Mutating a nanobody against a HypC/HybG/HupF family chaperone

The target is a HypC/HybG/HupF family hydrogenase formation chaperone from an Acidimicrobiia bacterium, possibly a single domain of it: MCIGVPGQIVSISEAHAIVDFNGTSRNVSLLTLPEALAGDWIIAHSGFAVKRISPEEATESIKYLVDALDGPDVGSNTEGSIV

The starting binder and first template is this nanobody, numbered sequentially along its chain: QVQLQESGGGLVQAGGSLTLSCAVSGLTASDYLLGWFRQAPGKEREFVAAIFSSDGSAYYTDSVKGRFTISRDNAKNTVFLQMNSLKPEDTAVYYCAAIIHRYSPSTGTYYDDVYWGQGTQVTVSS

Structure prediction before any mutation:
């Protein structure tokens, strides 16, 4: 399950988007965020775009994710202090 | 078969409140979105609010945040939209929907499997 990993819309077709989630492309429905445009950063839930976020918010979220993966304990939530 | 039936629409004065209900039956998927959409005269249908079956999280279009609340009654499989501080621009037919984002292995494509209610009219007079 994705816990708020941001994705950037690459392309839009027929109320669906191809969204890049940190190097992995996924199809996402835009029924819940029809104003979204290519290049926008979004949060997805269960295959639906639910929120646009600023590029700054997206960068911060990615930075926290990358920092958590660099931690020495990958099977634990010891990096929860960043949150 | 999935069936959705809305109720609670009507005429209300600006600043007033109204609660819409949607009785849902026949759901077979375990992970779906229940939501409200609306269509004003001469406009496209627009998203209003959604609640996810998986974790109960709720999302709203910007124009209704702080005024509308979506909720559900797990025991009755009913979804509600509490509309407060209503404005004339909220006038629309409101549709309840159940939506599943599906993948078709046979075609290799994604699609939205959407089940709509009949709609209920909400009219907000100034």
């Amino acid at each position: 399950m994705c816990i708020g990993v941001p994705g950037q819309i690459v392309s839009i077709s027929e109320a669906h988007a191809i969204v890049d989630f940190n190097g992995t492309s996924r199809n996402v429905s835009l029924l819940t965020l029809p104003e979204a445009l290519a290049g926008d950063w979004i949060i997805a839930h269960s295959g639906f775009a639910v929120k646009r976020i600023s590029p700054e918010e997206a960068t911060e979220s990615i930075k926290y994710l990358v920092d958590a993966l660099d931690g020495p304990d990958v099977g634990s939530n010891t990096e929860g202090s960043i949150v | 078969q999935v069936q959705l039936q809305e109720s609670g629409g009507g005429l209300v004065q600006a600043g007033g409140s109204l609660t819409l209900s949607c009785a849902v039956s026949g759901l077979t998927a375990s992970d779906y979105l229940l939501g409200w959409f609306r269509q004003a005269p001469g406009k496209e249908r627009e998203f209003v609010a959604a609640i996810f079956s998986s974790d109960g999280s709720a999302y709203y279009t910007d124009s209704v945040k702080g005024r509308f609340t979506i909720s559900r009654d797990n025991a009755k499989n009913t979804v509600f939209l509490q509309m407060n501080s209503l404005k004339p621009e909220d006038t629309a037919v409101y549709y309840c929907a159940a939506i599943i984002h599906r993948y078709s292995p046979s075609t290799g494509t994604y699609y939205d499997d959407v089940y709509w209610g009949q709609g209920t009219q909400v009219t907000v007079s100034s």

All structures and outcomes here are computed predictions, untested by experiment.

The first mutant carries S57A in CDR2, where the serine hydrogen-bonds to target H45. Its complex is predicted to form about as readily as the template's. Alanine only grazes H45, so this hydrogen bond seems dispensable. The template stays.

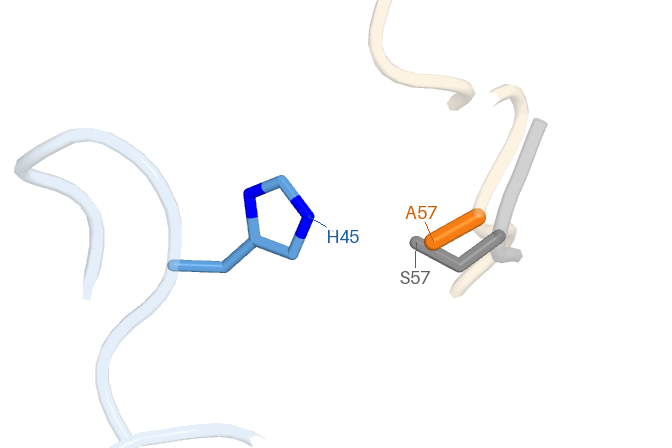
S57A beside target H45, with the old side chain gray, the new one orange and target residues blue. The close-ups each come from a single predicted structure, whose polar contacts are dashed; some don't hold up in repeat predictions, and the text doesn't count them.

F52L and D55L both fall in CDR2. Binder F52 lies against target H45, S46, F48 and V50, while binder D55 hydrogen-bonds to H45. Adding the pair should make binding weaker. The mutant cannot be placed reliably, so its contacts are unknown and neither leucine can be singled out.

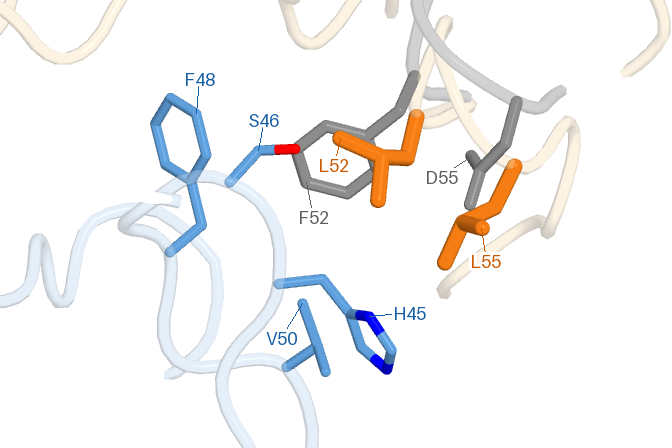
F52L and D55L with target H45, S46, F48 and V50.

S54A in CDR2 comes with I100R in CDR3. The serine brushes target H45 and S46, and the isoleucine brushes target F48. With both in place, predicted binding rises. The alanine has no consistent contact and the arginine remains marginal, so the contacts do not explain the gain. This mutant becomes the template.

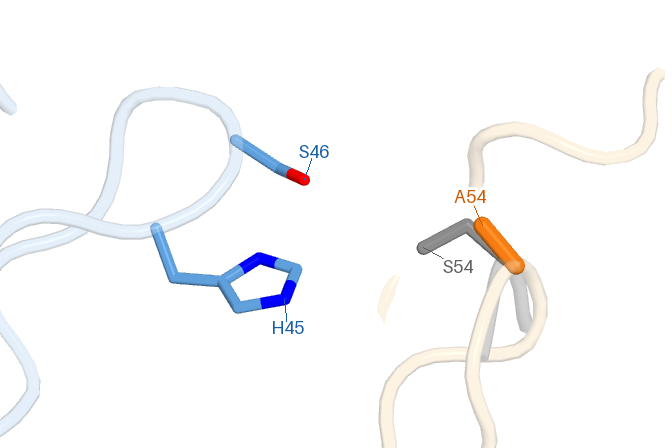
S54A near target H45 and S46.

Y59W replaces a CDR2 tyrosine resting on target V50, and Y111H a CDR3 tyrosine skimming target H16. Together they appear to disfavor binding in the model. Tryptophan keeps V50 and reaches target K51, while histidine still skims H16. The larger ring may fit awkwardly, but either mutation could be responsible.

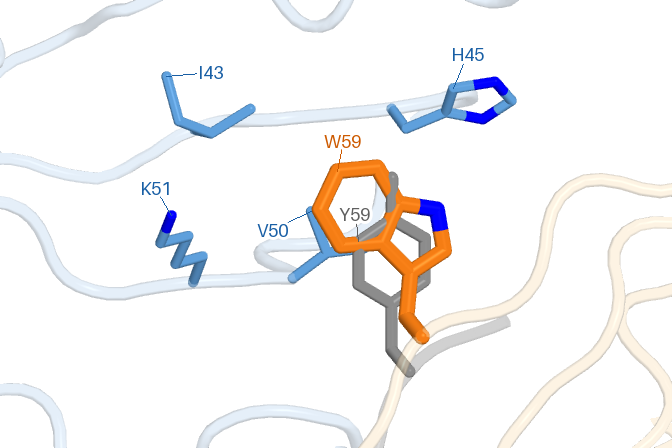
Y59W with target H45, V50 and K51.

F52H changes the ring lying against target H45, S46, F48 and V50. Introduced into the template, it produces essentially no change in predicted binding. Histidine stays against H45 and hydrogen-bonds to S46, which perhaps compensates for losing F48 and V50. The template keeps phenylalanine.

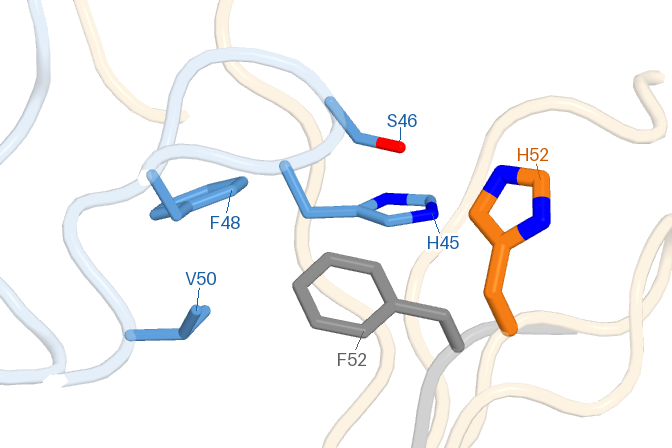
F52H with target H45, S46, F48 and V50.

The next mutant combines S53T, S57A and Y110W. Binder S53 has no lasting target contact, S57 now only grazes target H45, and Y110 in CDR3 leans on target N27. If the binder undergoes all three mutations, its complex is expected to form much more readily. The contacts hardly change. Tryptophan may cover N27 better, or threonine may steady CDR2, but neither is isolated. All three enter the template.

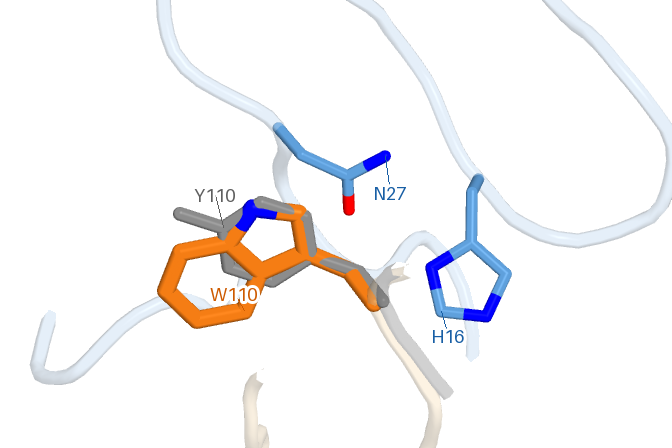
Y110W with target H16 and N27.

F52V, Y59N and I99T each shrink a side chain. Binder F52 covers target H45, S46, F48 and V50, Y59 meets H45 and V50, and I99 in CDR3 meets target L31 and F48. Adding these mutations should make binding much weaker. Valine retains only H45 and V50, threonine keeps its partners, and asparagine leaves H45 but hydrogen-bonds to the backbone of target T32 and V50. Binder D55 loses its bond to H45. Binder F47 reaches target P34, and binder D62 forms a salt bridge with target R52 but approaches the like-charged target E35. The new contacts probably cannot replace the lost nonpolar cover.

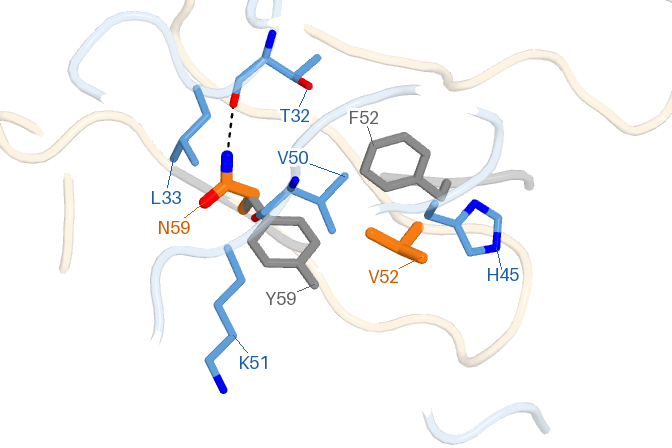
F52V and Y59N with target T32, H45 and V50, the old binder laid onto the new pose.

H101Y alters a CDR3 histidine that hydrogen-bonds to the side chain and backbone of target N27 and touches target V28, S29, G47 and F48. With tyrosine in place, predicted binding stays about level. It contacts all those residues and trades the N27 bonds for one to target H16, while binder D112 gains contact with target L31. Either ring seems able to fill this site. The template keeps histidine.

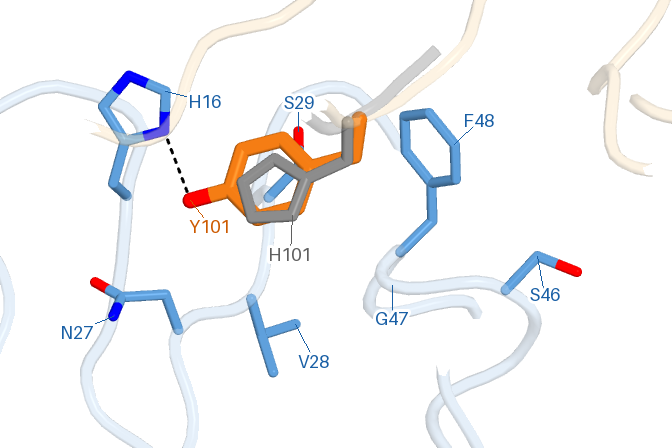
H101Y with target H16, N27, V28, S29, G47 and F48.

H101Q changes that same histidine, and W110Y swaps the ring leaning on target N27. Taken together, they appear to disfavor predicted binding strongly. Tyrosine still meets N27, but glutamine keeps only target G47 and makes no hydrogen bonds. Losing the histidine's broad contact is a plausible cause, although the reversal at binder position 110 may contribute.

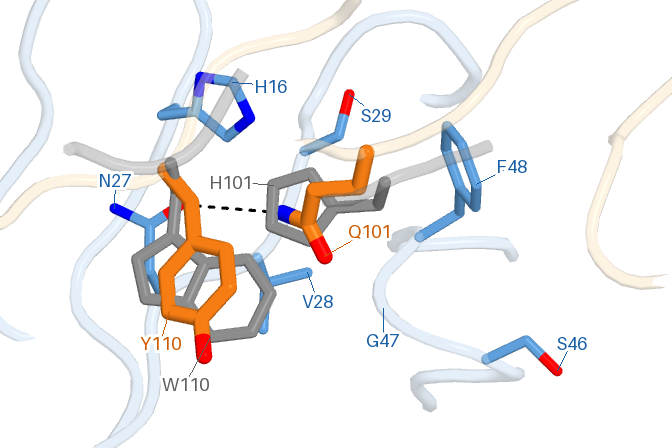
H101Q and W110Y with target N27, V28, S29, G47 and F48.

W110P replaces the binder's tryptophan against target N27. Introduced into the template, it produces no clear change in computed binding. Proline also touches N27, so a large aromatic surface is apparently unnecessary here, and its rigidity might help shape the loop. Tryptophan stays.

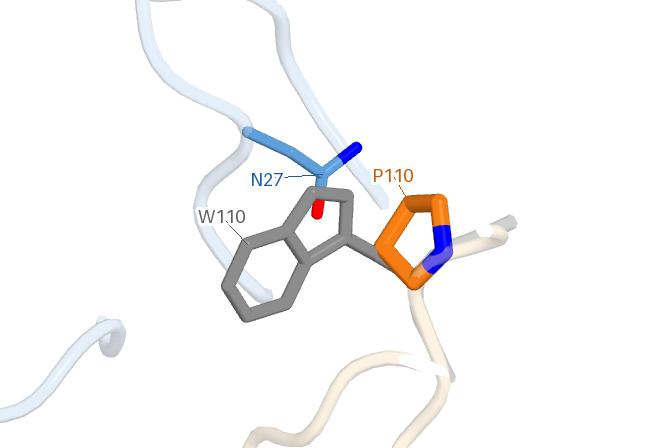
W110P beside target N27.

Y59V and Y111R replace the tyrosine against target H45 and V50 and the one skimming target H16. The resulting complex is predicted to form less readily. Valine reaches only V50, and arginine remains peripheral. Binder A57 settles against H45, and target L31 gains binder D112 but loses binder F37. Valine may be too short, though the arginine's role is unresolved.

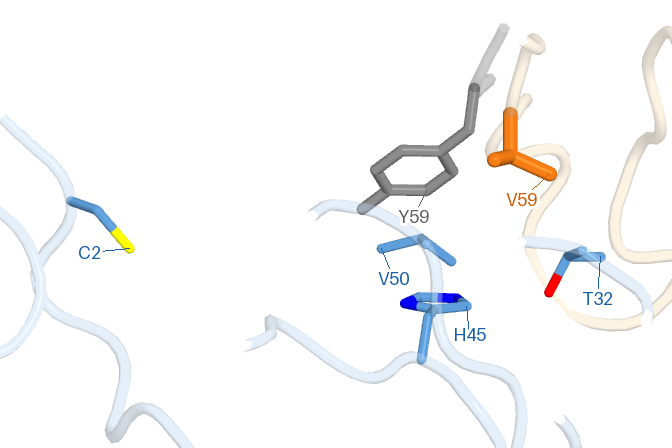
Y59V with target H45 and V50.

Y59F and W110F put phenylalanine in place of the tyrosine at target H45 and V50 and the tryptophan at target N27. Adding both should make binding much weaker. Every contact of these residues survives, and binder F59 also reaches target I3, so the contacts leave the loss unexplained. The tyrosine hydroxyl might matter, but it is not tested alone.

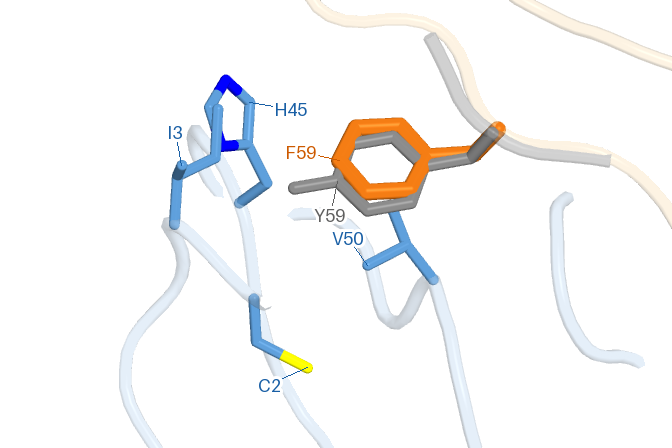
Y59F with target I3, H45 and V50.

V114A trims a CDR3 valine that just brushes target L31. With alanine in place, predicted binding rises. It makes no consistent target contact, so the benefit may be indirect, perhaps letting the loop settle more comfortably. This mutant becomes the template.

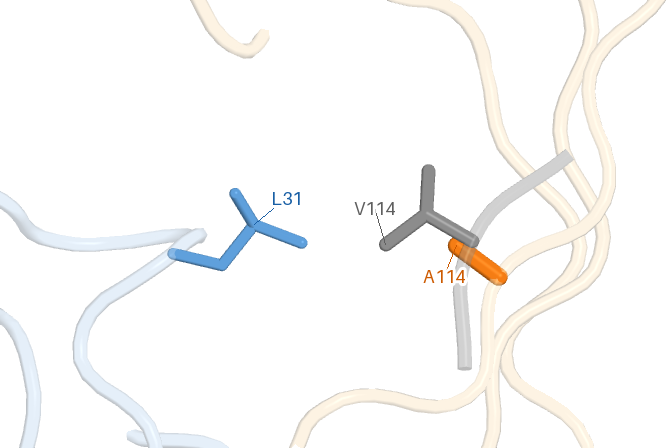
V114A near target L31.

D31S, F52G and D55S come together. Binder D31 in CDR1 grazes target S46, F52 covers target H45, S46, F48 and V50, and D55 rests against H45 and hydrogen-bonds to it. In the model, the combination appears to disfavor binding strongly. The serines keep the light S46 contact and the H45 bond, but glycine scarcely reaches H45. The binder shifts, bringing its D112 against target F48. Removing the ring plausibly unseats CDR2, though the serines may share the cost.

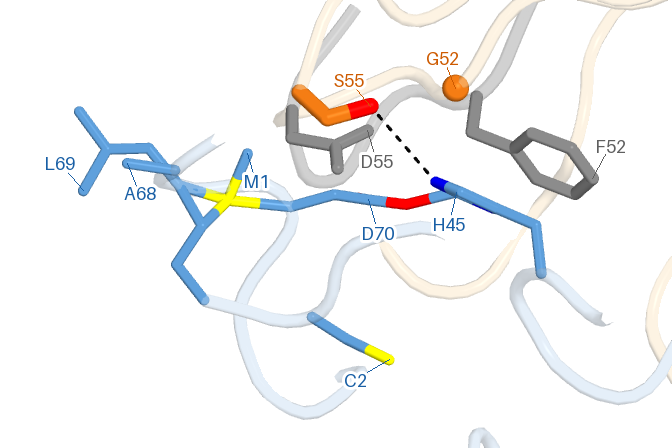
D55S and F52G with target H45, the old binder laid onto the new pose.

Y59D, I99R and Y111K put charges where the binder meets target H45 and V50, meets L31 and F48, and skims H16, respectively. Introduced into the template, they produce a large loss in predicted binding. Aspartate keeps only V50, arginine keeps only L31, and lysine has no stable contact. Binder D112 switches its hydrogen bond from target S29 to H16. Charged groups are costly to bury and probably suit these nonpolar patches poorly.

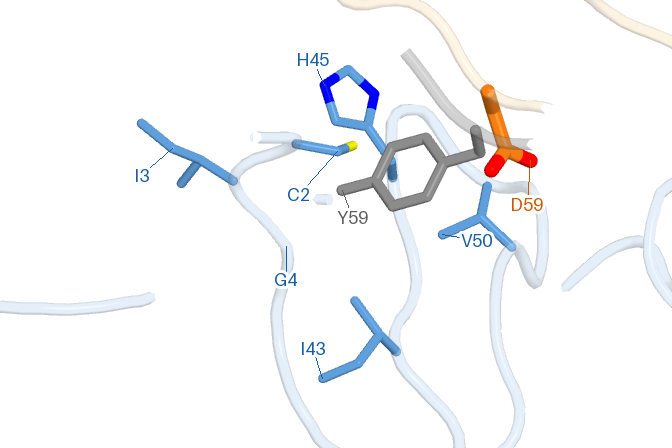
Y59D with target H45 and V50.

R100L and H101N change neighbors in CDR3. The arginine brushes target F48, while the histidine bonds to target N27 and spans N27, V28, S29, G47 and F48. If the binder undergoes both, its complex is expected to form much less readily. Leucine remains marginal, and asparagine retains only G47 and F48. New hydrogen bonds, from binder D31 to target S46 and binder D112 to target H16, evidently fall short. As with glutamine, losing the ring is a likely but unisolated cause.

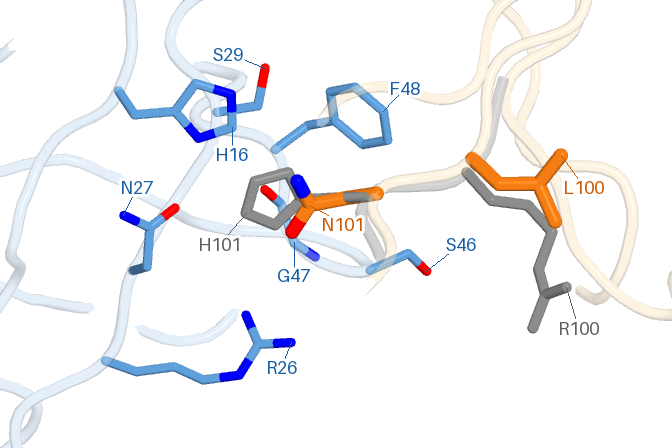
H101N and R100L with target N27, S29, G47 and F48.

D55L replaces the aspartate that rests against target H45 and hydrogen-bonds to it. Adding this mutation alone should make binding much weaker. Leucine cannot hydrogen-bond through its side chain and holds no lasting target contact. This suggests that H45 needs a polar partner here, and that D55L could account for the earlier loss alongside F52L.

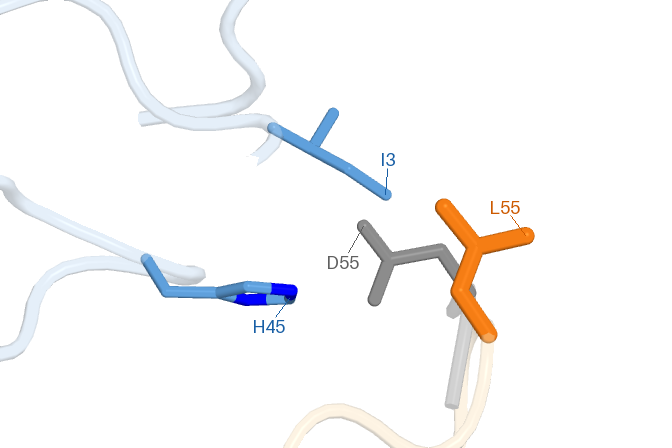
D55L with target I3 and H45.

The best design carries S53T, S54A, S57A, I100R, Y110W and V114A. It has a confidently modelled interface and is predicted to bind much better than the starting nanobody: QVQLQESGGGLVQAGGSLTLSCAVSGLTASDYLLGWFRQAPGKEREFVAAIFTADGAAYYTDSVKGRFTISRDNAKNTVFLQMNSLKPEDTAVYYCAAIRHRYSPSTGTWYDDAYWGQGTQVTVSS

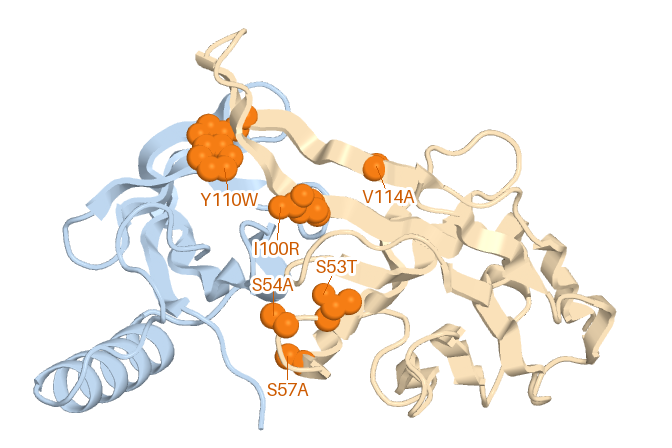
The final complex, with the target pale blue, the binder pale orange and side chains that differ from the start as orange spheres.

The predictions favor a binder that covers target L31, F48 and V50 with nonpolar surface and offers hydrogen bonds to target H45, N27 and S29. On the binder, that means a ring at 52 (phenylalanine or histidine), aspartate at 55, and a ring at 101 (histidine or tyrosine). Y59 and I99 are best kept, although their replacements all come with other mutations. Binder L33, F37 and F47 supply further cover for target F48, L31 and T32, respectively, and binder D112 bonds to target S29.

The predicted gains come from the interface's edges, with alanine at binder position 114 the only one isolated. Tryptophan or proline serves at 110, whereas tyrosine and phenylalanine fare poorly in combinations. The predictions argue against leucine at 55 and, less directly, against losing the ring at 52 or 101 or placing charges at 59 and 99.